Scientist: What is the target, and what is the starting design?

Colleague: The target is NedR, a putative transcriptional regulatory protein from Arthrobacter: MDVRQALESGLIGSSMDVMTAEQLALIEEAVKRMEELAASGENFVAADAEFHRRLFEPLNNELLINLMGVFWKVYRKIHVEIGSDNEDLVATAAMHRSIYTAVATGDKLAAAELLNRHFDGIRRRISEAVAV

The binder is a nanobody, numbered sequentially along its chain: QVQLQESGGGLVQPGGSLRLSCAASGTISKYDAMGWYRQAPGKERELVASILSPTVIIYAESVEGRFTISRDNVKNTLYLQMNSLKPEDTAMYYCRDEIDDSWGQGTQVTVSS

The two are predicted to dock like this:
Amino acid sequence: MDVRQALESGLIGSSMDVMTAEQLALIEEAVKRMEELAASGENFVAADAEFHRRLFEPLNNELLINLMGVFWKVYRKIHVEIGSDNEDLVATAAMHRSIYTAVATGDKLAAAELLNRHFDGIRRRISEAVAV
Amino acid sequence: QVQLQESGGGLVQPGGSLRLSCAASGTISKYDAMGWYRQAPGKERELVASILSPTVIIYAESVEGRFTISRDNVKNTLYLQMNSLKPEDTAMYYCRDEIDDSWGQGTQVTVSS
Repeated sequence: MDVRQALESGLIGSSMDVMTAEQLALIEEAVKRMEELAASGENFVAADAEFHRRLFEPLNNELLINLMGVFWKVYRKIHVEIGSDNEDLVATAAMHRSIYTAVATGDKLAAAELLNRHFDGIRRRISEAVAV
Repeated sequence: QVQLQESGGGLVQPGGSLRLSCAASGTISKYDAMGWYRQAPGKERELVASILSPTVIIYAESVEGRFTISRDNVKNTLYLQMNSLKPEDTAMYYCRDEIDDSWGQGTQVTVSS
């Protein structure tokens, strides 16, 4: 988790420098899907994976995307085993919307900080699952 | 660390209106989504409305068209305008910073004839 956090928060500014409007729209599509599924109480594992992949696709780095795919598989297993309640789904979708908004605004420091807060929340949920 | 405080609750007749306020003790990031939740006795807490961005707002179906969420970033205040209130809207209403996972202590809304 620390490696993924460092990669995403460290590279988001560089990705934003080369991001096209079309790429930004695809990122929002993933967020909208998360919001729709959260509103109906359904998980959004696939949309979450697409959000993070699309955030860094502008860098055009296959190794980075493959590494993120590995980290995503670990997260997906833990998320499915913990389950989700409606408040967690809404808050998680809101976190992704906030990251997107910072990216769309061109606010690199906020985007990196929000990604860090996102990973801190994931780390907390993993810690709680292991303690059971 | 920002603290949230709700106000504006009270007793109102069916069909009446109330405006809830949620004041923050400090600056809330413009990127933090803010929301209102409610919990009726014996029920789980549920979403009422959330502002995810300046252009994206989610309402529960049960309140859509009757309630309006808004925020004033200068005053660090979140609002919920509740019109056409029904007995089923009776609940404790909570303000939440969706990103920070901070909650207020709640304000009671009671709708009864």

Every effect on binding here is a computational judgment of a predicted structure, and neither structures nor outcomes are measured.

Scientist: How does the nanobody sit?

Colleague: Its three CDR loops lie against a mostly helical surface, around the target's A94 and S98. The binder's D32 and D100 form salt bridges with target R117, while framework residues Y37, R45 and W103 meet target E87, in a loop. Each mutant is compared with the parent, the best design so far.

Scientist: What does R96->I do, at the base of CDR3?

Colleague: Predicted affinity is much lower. The arginine hydrogen-bonds to the backbone of target E87, which an isoleucine side chain cannot do. The mutant has no reliable pose, so its contacts are unknown.

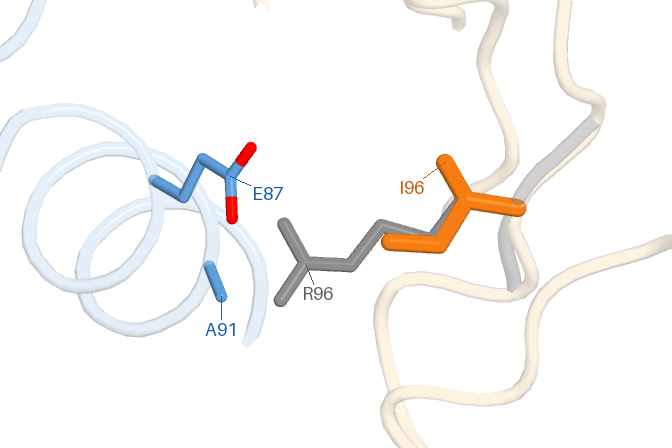
R96->I overlaid on the parent's pose near target E87 and A91, with the old side chain gray, the new one orange and target residues blue. The close-ups each come from a single predicted structure, whose polar contacts are dashed; only those that persist from model to model count as bonds in the text.

Scientist: And R96->K, which keeps the charge?

Colleague: That is also expected to be a far weaker binder, and its placement is uncertain. Positive charge alone seems insufficient. Lysine is shorter and lacks the flat guanidinium group, so it may miss the backbone of target E87.

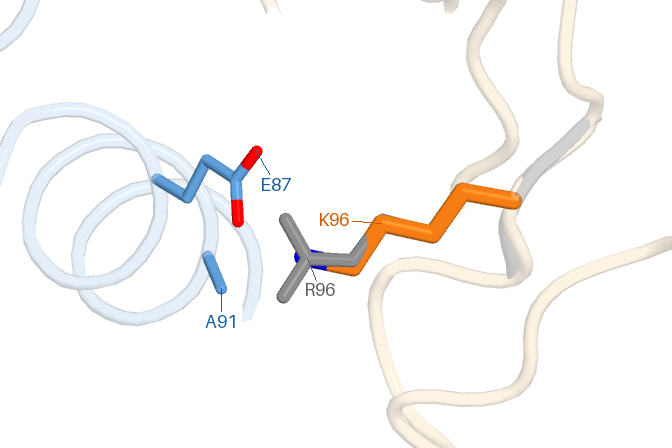
R96->K overlaid on the parent's pose, beside target E87 and A91.

Scientist: What about A33->L in CDR1?

Colleague: It is predicted to destabilize the complex severely. The alanine only grazes target A94 and S98. No dependable pose emerges with leucine, but I suspect there is too little room against that helix.

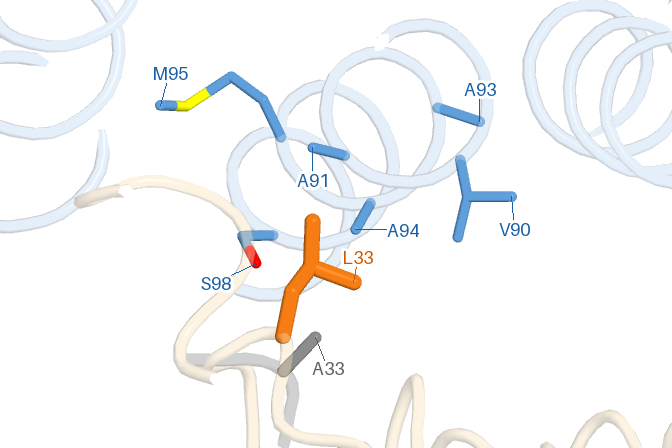
A33->L laid onto the parent's pose, facing the target stretch from V90 to S98.

Scientist: How does L52->G in CDR2 fare?

Colleague: The modelled interaction gets weaker. The leucine rests against target E35, A94 and R97, and glycine has no side chain to fill that space. Lost packing is the likely cause, though the mutant's position is unresolved.

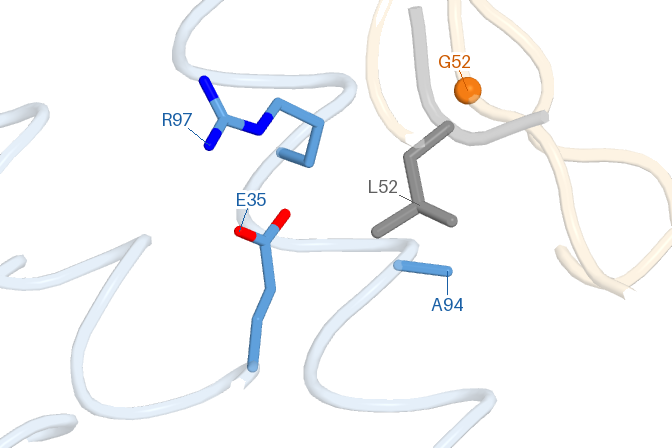
L52->G with target E35, A94 and R97.

Scientist: Back in CDR3, what happens with R96->H?

Colleague: It is predicted to weaken binding sharply, again without a trustworthy pose. Histidine can donate a hydrogen bond, but it is short and mostly neutral. Together, the substitutions here suggest that the target's E87 loop calls for arginine's reach and geometry.

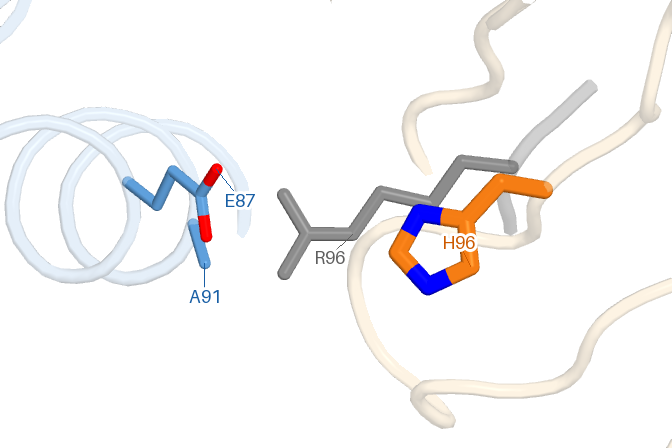
R96->H with target E87 and A91.

Scientist: What does a larger side chain do, as in L52->Y?

Colleague: Predicted affinity falls a long way. The mutant cannot be placed with confidence, but a rigid aromatic ring may not fit where leucine sits among target E35, A94 and R97.

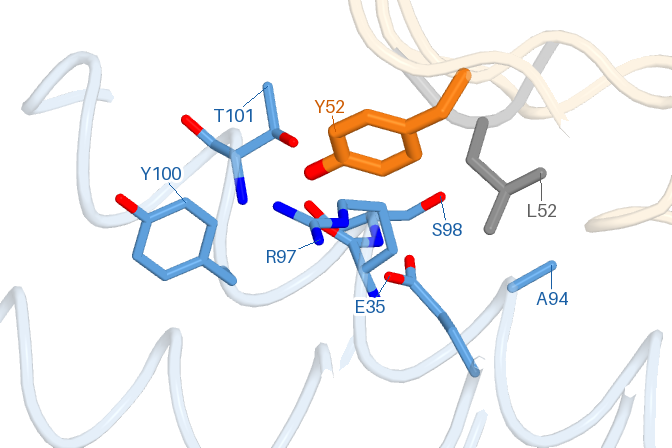
L52->Y overlaid on the parent's pose, with target residues including E35, A94 and R97.

Scientist: And E98->D in CDR3?

Colleague: The modelled interaction gets much weaker, and the pose becomes uncertain. The glutamate packs against target A94. Aspartate has one fewer methylene, so it plausibly offers less nonpolar surface while still putting a charge beside that alanine.

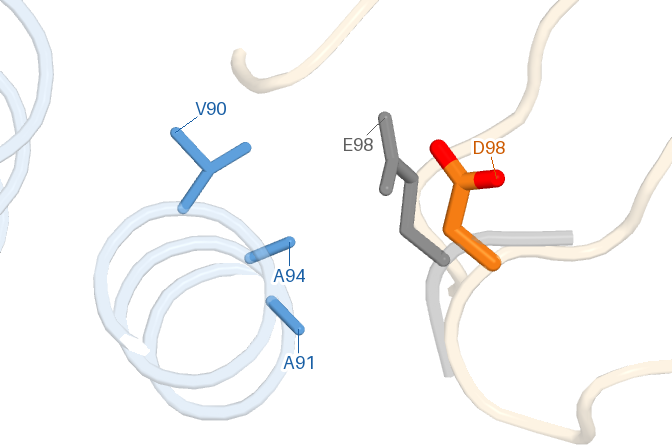
E98->D with target V90, A91 and A94.

Scientist: What comes of L52->D?

Colleague: It is expected to be a much weaker binder, with no settled pose. Aspartate would replace hydrophobic packing with a negative charge near target E35, and nearby target R97 apparently does not compensate. Leucine seems to suit this spot in both size and chemistry.

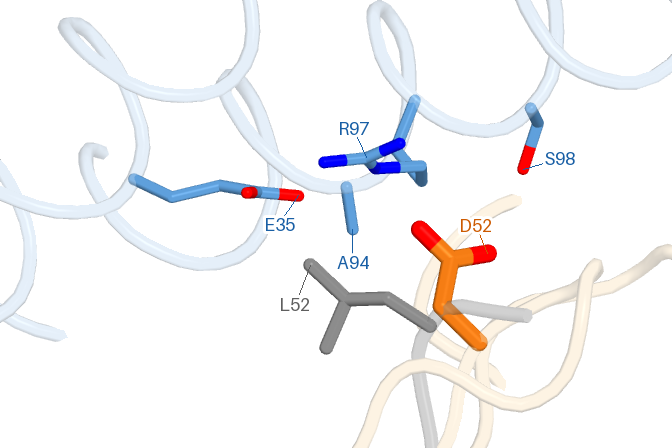
L52->D laid onto the parent's pose, near target E35, A94, R97 and S98.

Scientist: Further along CDR2, what about V56->I?

Colleague: That is predicted to destabilize the complex strongly. The valine makes only glancing contact with target E35 and R97, and the mutant has no clear pose. Extra hydrocarbon may be unwelcome beside two charged residues, but the contacts do not explain so large an effect.

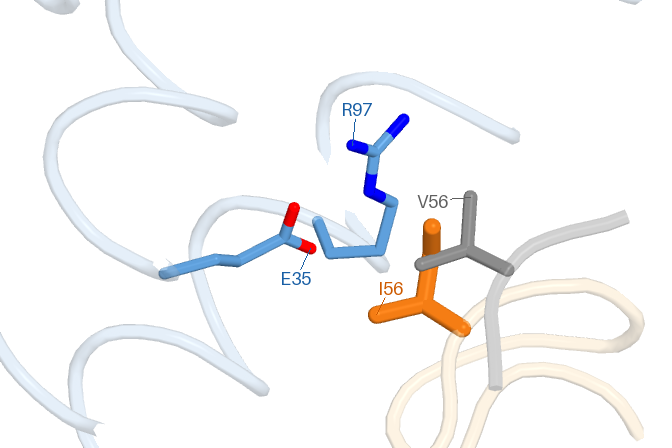
V56->I with target E35 and R97.

Scientist: How does I99->Y in CDR3 come out?

Colleague: Predicted affinity is far lower. The isoleucine nestles against target A94, M95 and S98. Tyrosine is longer and flatter, and may not fit that patch, although there is no reliable pose to confirm it.

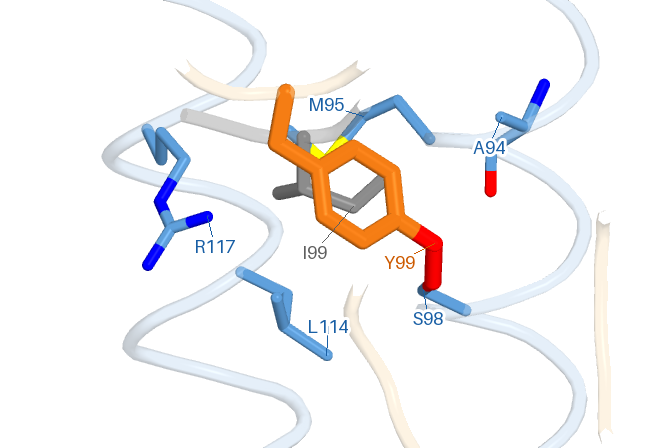
I99->Y with target A94, M95, S98, L114 and R117.

Scientist: What about Y31->H in CDR1?

Colleague: It is predicted to weaken binding. The tyrosine packs against target T101, A102, D107, A110 and L114 and hydrogen-bonds to D107, while its backbone bonds to target S98. Histidine's placement is uncertain, but its smaller ring probably fills less of this pocket and falls short of D107.

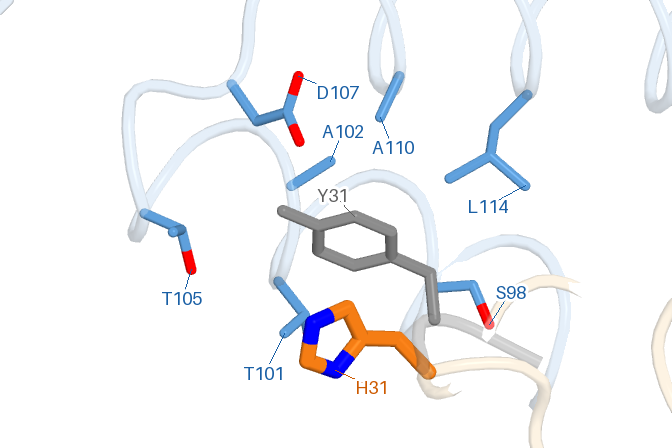
Y31->H overlaid on the parent's pose, among target residues including T101, A102, D107, A110 and L114.

Scientist: And V56->S?

Colleague: The modelled interaction gets much stronger. Where valine hardly reaches target E35, serine hydrogen-bonds to it, and the binder's I58 gains packing against target A39. A small polar group seems to suit this charged edge better than valine or isoleucine. This mutant becomes the parent.

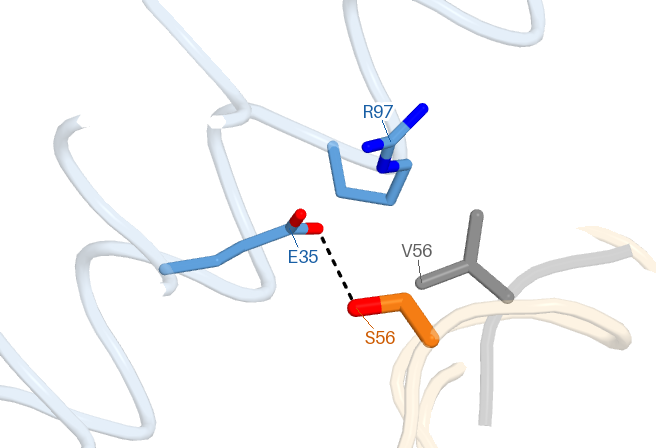
V56->S with target E35 and R97.

Scientist: On that parent, what does I58->R in CDR2 do?

Colleague: Predicted affinity drops steeply, and the pose is no longer dependable. Isoleucine lies against target A39, a small nonpolar residue that is presumably a poor partner for a long, charged side chain. The parent keeps I58.

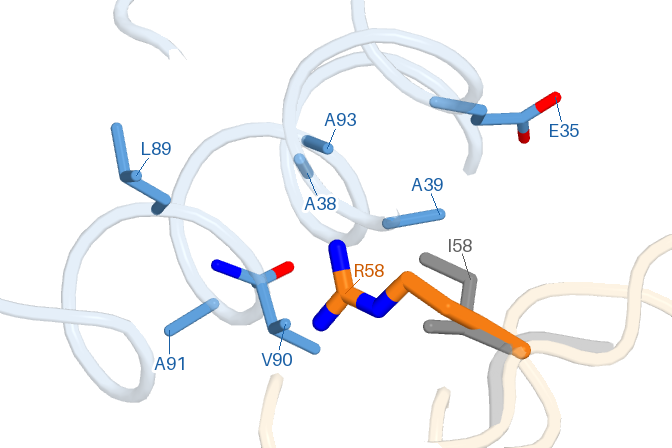
I58->R laid onto the parent's pose, with target residues including E35, A39 and V90.

Scientist: What happens with E98->L?

Colleague: It is predicted to strengthen binding. Glutamate packs only against target A94, whereas leucine covers target V90, A91 and A94. This patch appears to prefer hydrocarbon to either acid.

The surrounding contacts shift too. The binder's Y37 and R45 lose their contacts with target E87, and its Y31 loses a hydrogen bond that the parent makes to target T105. In exchange, binder Y37 hydrogen-bonds to target D88, R96 forms a salt bridge with D88, and I58 packs against target V90. The edit is carried forward alongside S56.

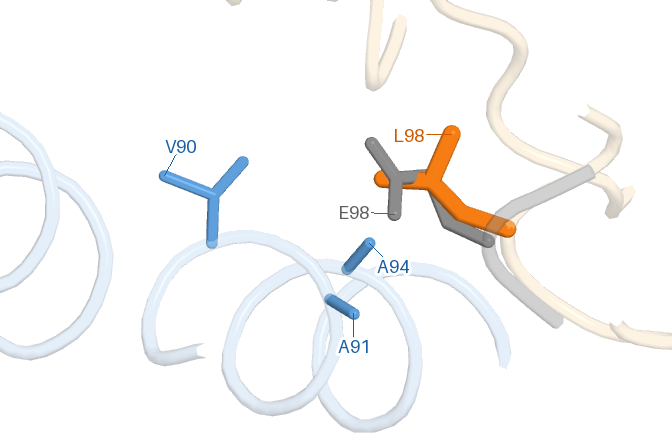
E98->L with target V90, A91 and A94.

Scientist: And D100->Y in CDR3?

Colleague: The mutant is expected to be a stronger binder. The aspartate's original salt bridge with target R117 has faded to a marginal contact in this parent, so there is probably little to lose. Tyrosine packs against R117, a common pairing for an aromatic ring, and the backbones of binder residues 99 and 100 both hydrogen-bond to that arginine. The binder's K30 also gains packing with target T101, and its L52 with target A93. This edit is kept.

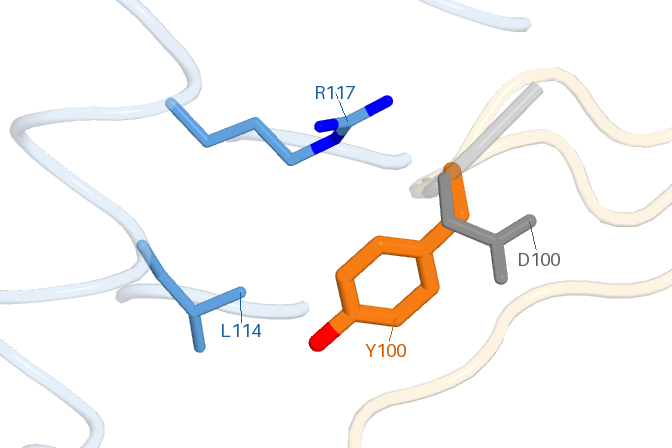
D100->Y with target L114 and R117.

Scientist: Which design is best overall?

Colleague: The one combining V56->S, E98->L and D100->Y. Its predicted affinity is far higher than the starting design's, and its interface is modelled with confidence: QVQLQESGGGLVQPGGSLRLSCAASGTISKYDAMGWYRQAPGKERELVASILSPTSIIYAESVEGRFTISRDNVKNTLYLQMNSLKPEDTAMYYCRDLIYDSWGQGTQVTVSS

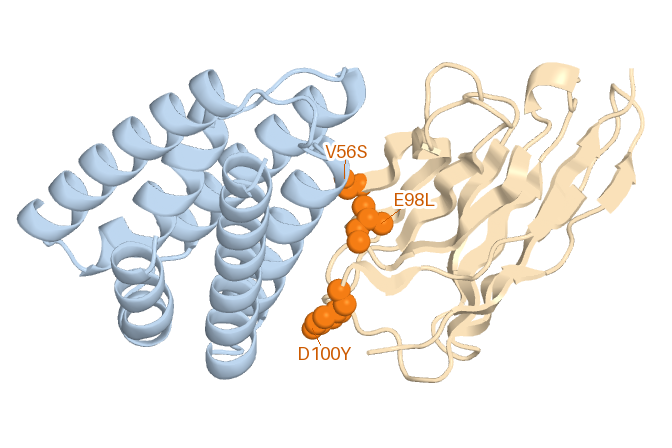
The final complex, with the target pale blue, the binder pale orange and the side chains that differ from the start as orange spheres.

Scientist: So what does this target want from a binder?

Colleague: The predictions favor medium-sized aliphatic side chains at binder positions 52, 58, 98 and 99, covering target A39 and the helix from V90 to M95. Around that core, they favor tyrosine at 31 for the pocket by target D107, and another at 100 against target R117. Serine at 56 supplies a hydrogen bond to target E35, and arginine at 96 reaches the loop holding target E87 and D88.

They disfavor extra bulk at binder positions 33, 52, 56 and 99, and the charged side chains tried at 52, 58 and 98. Smaller replacements for the binder's Y31, L52 and R96 also lower predicted affinity, even one as conservative as lysine for arginine.